User: The target is a helix-turn-helix domain-containing protein from Bifidobacterium.

Target sequence: MAQLQAEVETHKPEAEPFLSIDQALELMPGITRQHLAQLRYVGAGPRYYKPTARTVFYKASDIFEWLESSARTSTAEEAR

Starting minibinder: GASRREKRILKREARRIYLRLAAAGALKKTPGRTPETLISQFEDMVDESDDSANSIVDTFEATAFKHARKKYRRRLRRYVRRVRRLL

Folding the sequences together gives this model.
């Protein structure tokens, strides 16, 4: 296990891991699995990846980007 | 929340509606989004949901309105009314 993990880090480019739905939810306190599924349908959540009909993955960077885009300011006047 | 029967009706009817709209050319074209994408995500939402059937229909209607071309909105409302009657 430790030797295999070291080899993976040595041989792979710096690629961000994909997260399961449960792992993604750990990064979004207060969001339920149900709410996250609703966000996917309405198109209001973080970017997700769906390689098959039965799988959904997220990337932490996309989750953080989505959360950061929620930051409140005087947004309409500052769109310039 | 919605019963197993209600969830089955919701998924069946949403699929029918999106496919009918697609066949009529009534869905706005968006890169990377197909009728099957909308259907699949709706089905996932229904499966995870503890909401009432009517609340799920409200979410469906609002989302489908965003994707439907303006001249088909009245038709979409009729489709949604029928779904509510089936529940």
């Amino acid at each position: 296990m430790a030797q295999l993990q070291a080899e993976v880090e040595t041989h792979k480019p710096e690629a961000e891991p994909f997260l399961s739905i449960d792992q993604a939810l750990e990064l979004m306190p207060g969001i339920t699995r149900q709410h996250l599924a609703q966000l996917r349908y309405v198109g209001a959540g973080p970017r997700y990846y769906k390689p098959t009909a039965r799988t959904v993955f997220y990337k932490a960077s996309d989750i953080f980007e989505w959360l950061e885009s929620s930051a409140r300011t005087s947004t309409a006047e500052e769109a310039r | 929340g919605a019963s197993r029967r209600e969830k089955r009706i919701l998924k069946r009817e949403a699929r029918r509606i999106y496919l009918r709209l697609a066949a009529a050319g009534a869905l706005k074209k968006t890169p990377g989004r197909t009728p099957e994408t909308l259907i699949s995500q709706f089905e996932d939402m229904v499966d995870e949901s503890d909401d009432s059937a009517n609340s799920i229909v409200d979410t469906f209607e609002a989302t489908a309105f965003k994707h439907a071309r303006k001249k088909y909105r009245r038709r979409l409302r009729r489709y949604v009314r029928r779904v509510r009657r089936l529940l």

Reply: All structures and outcomes discussed here are computed, and none is measured.

User: What does p.Ser40Arg do to the binder?

Reply: Ser40 grazes the target's Lys50 and Ala53. The predicted effect is strongly negative, so the starting design remains the template. Arginine only brushes Ala53, and binder Gln41 loses its contacts with target Arg40 and Tyr48. A long cation probably fits poorly beside the target's positive charges.

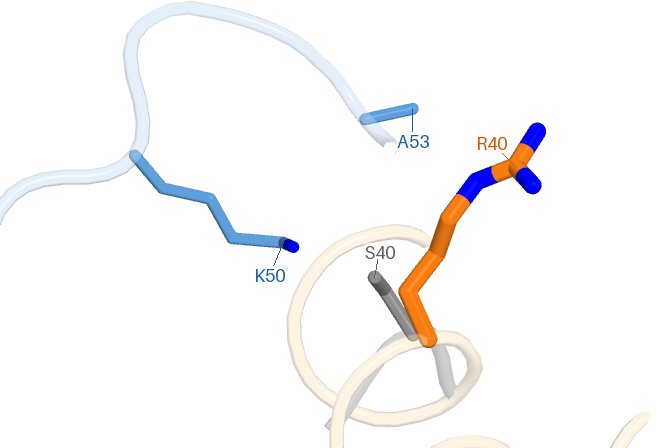
Close-up of p.Ser40Arg, with the old side chain gray, the new one orange, and target Lys50 and Ala53 blue. Each close-up shows one of several predicted models, with close polar atoms joined by dashes; the text goes by what most predictions agree on, which may be fewer bonds.

User: And p.Met45Asp?

Reply: Met45 rests against target Ala37, Gln38 and Tyr41. This mutation has a large negative predicted effect. No reliable binding pose emerges, probably because a short, charged side chain cannot cover that surface.

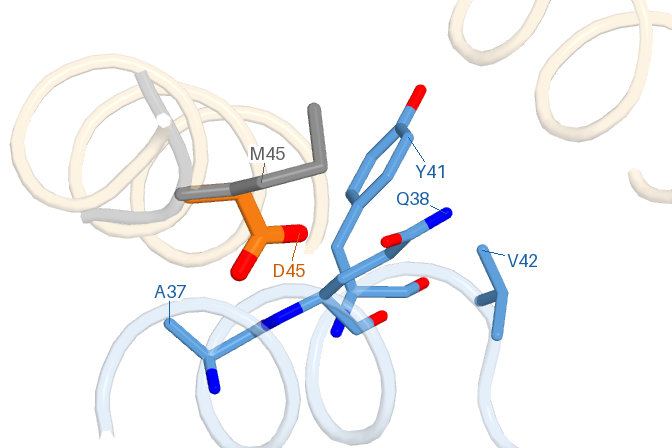
p.Met45Asp overlaid on the template's pose, with target Ala37, Gln38, Tyr41 and Val42.

User: What about p.Phe42Asn?

Reply: Phe42 packs against target Tyr41. The prediction is sharply negative. The complex becomes uncertain, suggesting that a small amide cannot replace the ring's nonpolar contact.

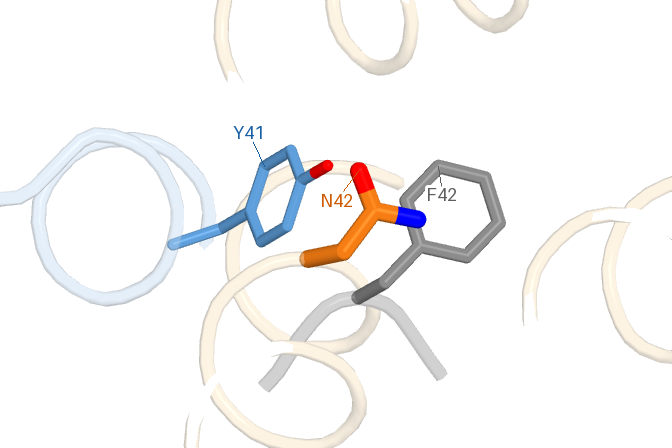
p.Phe42Asn overlaid on the template's pose, with target Tyr41.

User: How does p.Ser40Ala fare?

Reply: It removes the hydroxyl from the serine near target Lys50 and Ala53. The predicted effect is very negative, with no dependable pose. Since both alanine and arginine fare badly, the small polar group may matter more than its light contacts suggest.

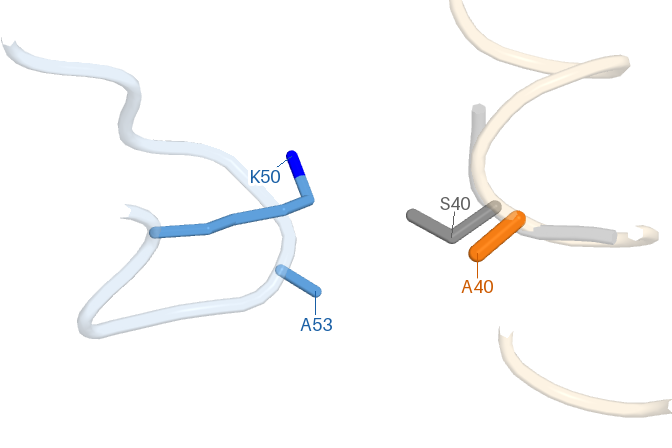
p.Ser40Ala beside target Lys50 and Ala53.

User: What happens with p.Ala64Gly?

Reply: Ala64, in the binder's third helix, just reaches target Tyr41. Here the predicted effect is negative. Glycine makes no consistent target contact, and its flexibility may loosen the helix.

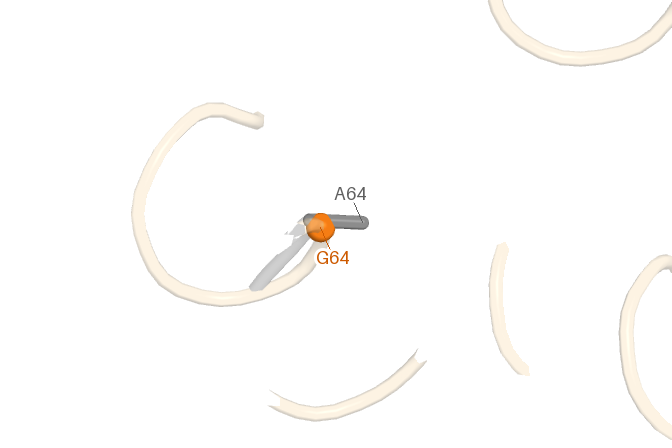
p.Ala64Gly, with no target residue close enough to draw.

User: And p.Asp51Glu?

Reply: Asp51, in a binder loop, hydrogen-bonds to target Gln34. The predicted effect is positive, and this variant becomes the template. Glutamate keeps that bond, while binder Arg33 gains hydrogen bonds to the backbone of target Arg40 and Tyr41. The longer side chain may let the binder settle differently, though the link is indirect.

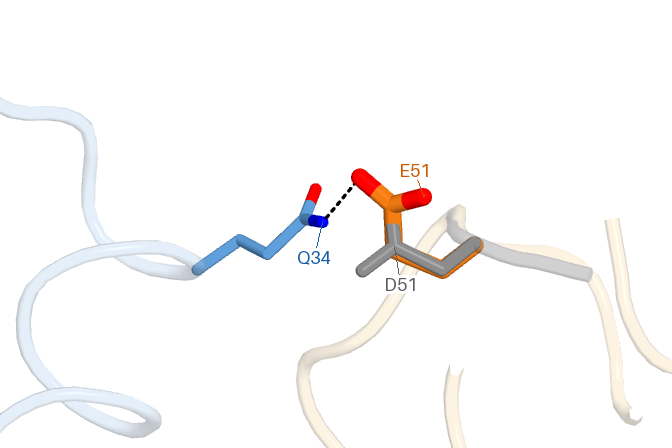
p.Asp51Glu beside target Gln34.

User: What does p.Ser40Leu do?

Reply: In this template, Ser40 lightly touches target Lys50. The mutation is strongly negative in the predictions. No convincing pose is found, again consistent with a need for serine's small size and hydroxyl together.

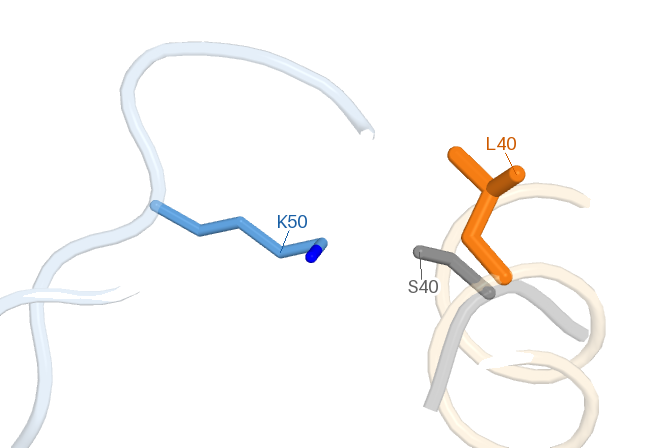
p.Ser40Leu beside target Lys50.

User: How about p.Thr30Val + p.Met45Phe?

Reply: Loop residue Thr30 has no lasting target contact, while Met45 lies against target Ala37, Gln38 and Tyr41. The pair has a positive predicted effect and is carried forward. Val30 likewise makes no steady contact, and Phe45 packs against Gln38 and Tyr41. Binder Asp44 loses its salt bridge to target Lys50, and binder Lys66 its hydrogen bond to target Val42's backbone. Aromatic packing may compensate, but neither mutation can be credited alone.

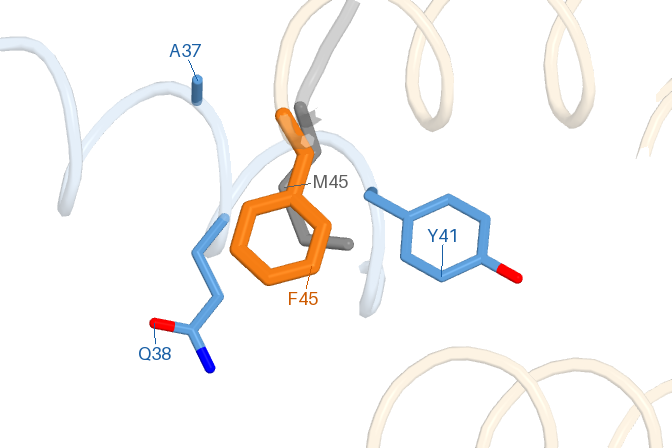
p.Met45Phe beside target Ala37, Gln38 and Tyr41.

User: And p.Phe42Lys + p.Glu48Arg?

Reply: Phe42 contacts target Tyr41. Glu48 lies against target Arg33, Gln34 and Ala37, forming a salt bridge with that arginine. Together the mutations give a large negative predicted effect and no trustworthy pose. Either losing the ring or placing a positive charge opposite the target's arginine could be responsible.

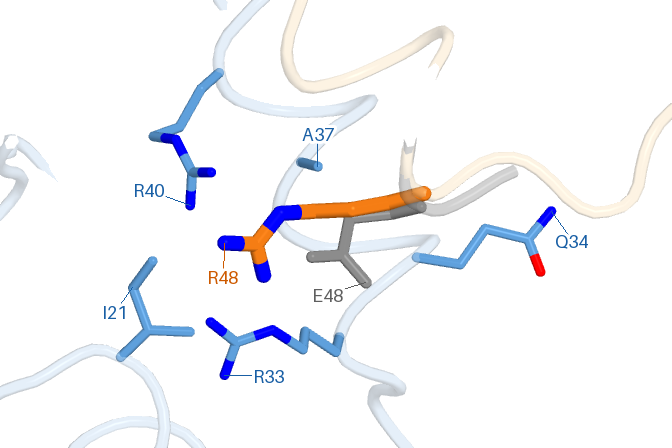
p.Glu48Arg overlaid on the template's pose, with target Ile21, Arg33, Gln34, Ala37 and Arg40.

User: What about p.Phe45Ala + p.Glu48Asn?

Reply: Phe45 covers target Gln38 and Tyr41, and Glu48 pairs with target Arg33. The predicted effect is heavily negative. The binder has no clear placement, plausibly because it gives up both a broad packing surface and a charge pair, though their shares cannot be separated.

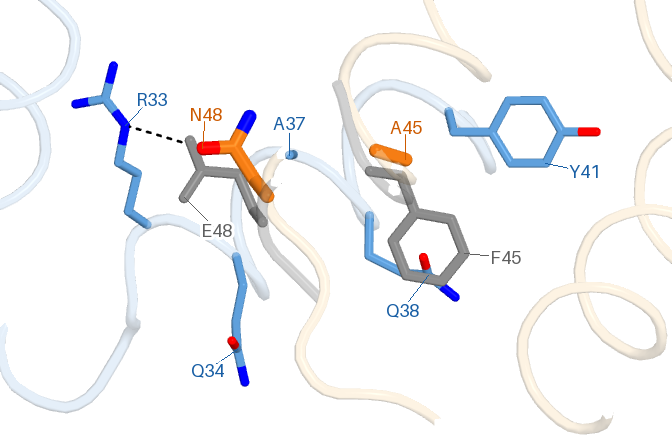
p.Phe45Ala + p.Glu48Asn beside target Arg33, Gln34, Ala37, Gln38 and Tyr41.

User: How does p.Asp50Glu + p.Phe60Val do?

Reply: Loop residue Asp50 skims target Gln34, and Phe60, in the third helix, skims target Tyr41. The prediction comes out negative. Glu50 makes a backbone hydrogen bond with Gln34, Val60 still grazes Tyr41, and binder Phe45 gains contact with target Ala37. These contacts do not explain the decline.

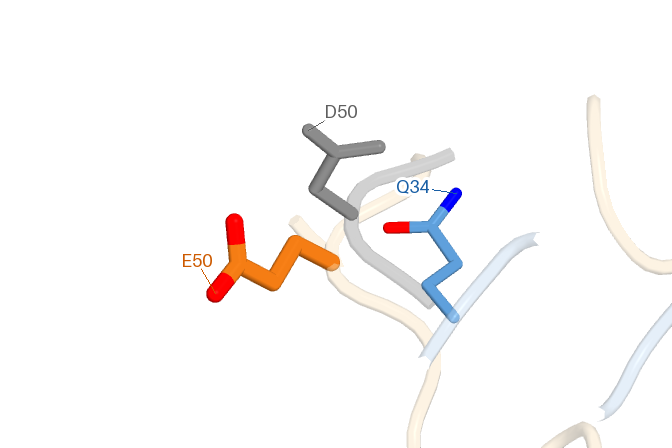
p.Asp50Glu beside target Gln34.

User: And p.Arg33Lys in the binder?

Reply: This loop arginine hydrogen-bonds to the backbone of target Arg40 and Tyr41. Its replacement has a strongly negative predicted effect. Lysine only brushes target Arg40 and Tyr48. Despite new polar contacts elsewhere, binder Gln41 also loses its hold on target Arg40, and binder Tyr18 its packing on target Tyr41. Arginine's branched tip can probably bridge two backbone carbonyls in a way lysine's single amine does not.

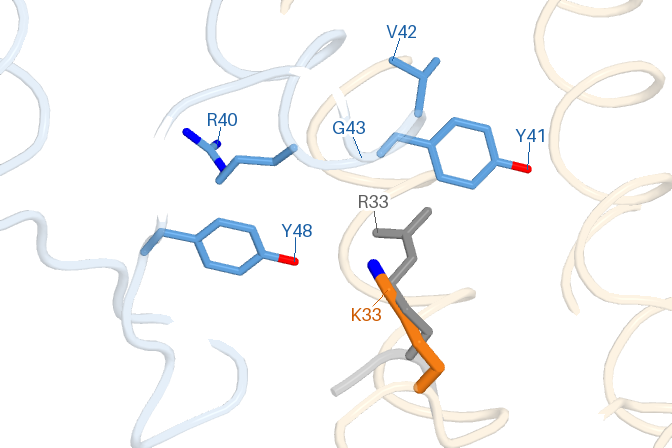
p.Arg33Lys beside target Arg40, Tyr41, Val42, Gly43 and Tyr48.

User: What does p.Thr63Leu do?

Reply: Thr63, in the third helix, sits against target Tyr41. The predicted effect is large and negative. Leucine touches both Tyr41 and Val42, and other contacts appear, but binder Tyr18 no longer packs against Tyr41. The added bulk may disturb the fit around that ring.

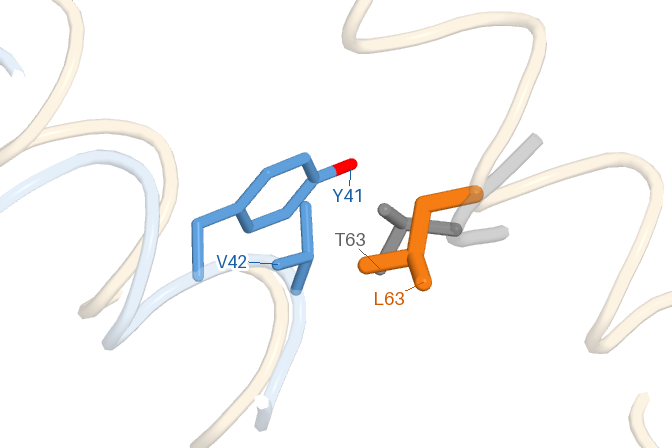
p.Thr63Leu beside target Tyr41 and Val42.

User: What about p.Phe42Asp?

Reply: Phe42 still leans on target Tyr41. A strongly negative effect is predicted. As with asparagine, no reliable pose results, reinforcing the inference that this position needs a nonpolar surface.

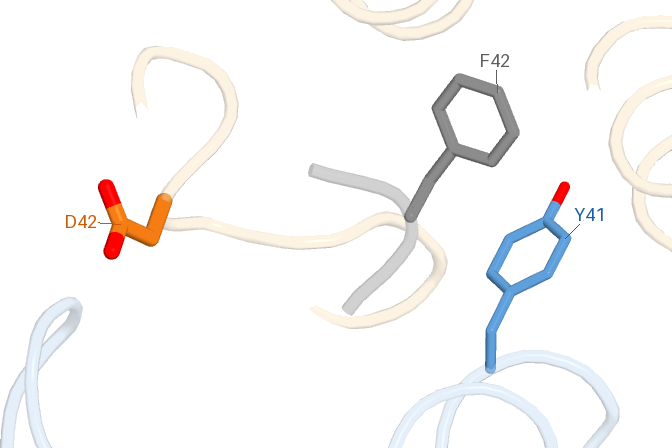
p.Phe42Asp overlaid on the template's pose, with target Tyr41.

User: And p.Phe45Thr?

Reply: Phe45 spans target Gln38 and Tyr41. The predicted effect is severely negative, and the docking becomes uncertain. Threonine is probably too short and polar to cover what methionine or phenylalanine can.

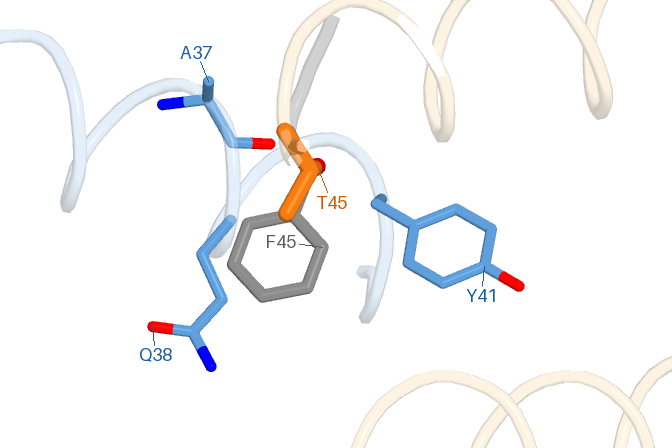
p.Phe45Thr beside target Ala37, Gln38 and Tyr41.

User: How does p.Gln41Asp fare?

Reply: Gln41, in the second helix, hydrogen-bonds to target Arg40 and packs against Arg40, Tyr41 and Tyr48. The predicted effect is strongly positive, making this variant the template. Aspartate keeps the packing and trades the Arg40 hydrogen bond for one to Tyr48 and a salt bridge to target Lys50. That lysine also gains a hydrogen bond from binder Ser40 and regains its salt bridge with binder Asp44. The added negative charge probably anchors this polar network in a positively charged patch.

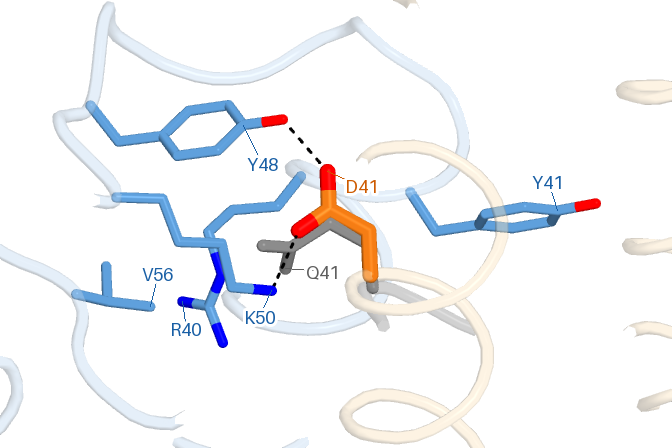
p.Gln41Asp beside target Arg40, Tyr41, Tyr48, Lys50 and Val56.

User: Which design is best overall?

Reply: The one carrying p.Thr30Val + p.Gln41Asp + p.Met45Phe + p.Asp51Glu. It is predicted to be far better than the start, with a confidently modelled interface.

Final sequence: GASRREKRILKREARRIYLRLAAAGALKKVPGRTPETLISDFEDFVDESDESANSIVDTFEATAFKHARKKYRRRLRRYVRRVRRLL

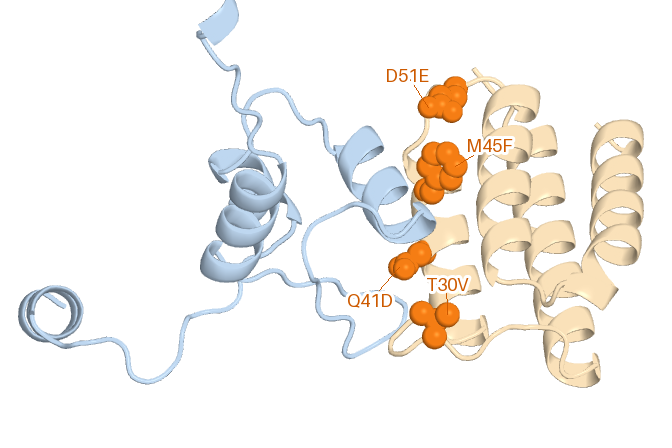
The final complex, with the target pale blue, the binder pale orange, and side chains that differ from the start as orange spheres.

User: What does this target want from a binder?

Reply: The predictions favor a close fit around target Tyr41, flanked by acidic side chains. On the binder, that means phenylalanine at 42, a large hydrophobic residue such as phenylalanine at 45, and compact threonine at 63. Binder Tyr18 and Thr59 also touch that ring, and Lys66 bonds to target Val42's backbone, though these three are never varied.

Among the binder's acids, Asp41 pairs with target Lys50, Asp44 with target Arg40 and Lys50, and Glu48 with target Arg33. The predictions also favor serine at binder position 40, which finally hydrogen-bonds to target Lys50 and the Ala53 backbone, arginine at 33 to grip the target's backbone, and glutamate over aspartate at 51.

They disfavor short polar residues at 42 and 45, replacing Ser40, lysine at 33, leucine at 63 and glycine at 64. Removing the acid at 48 also looks risky, although it is only changed alongside other mutations.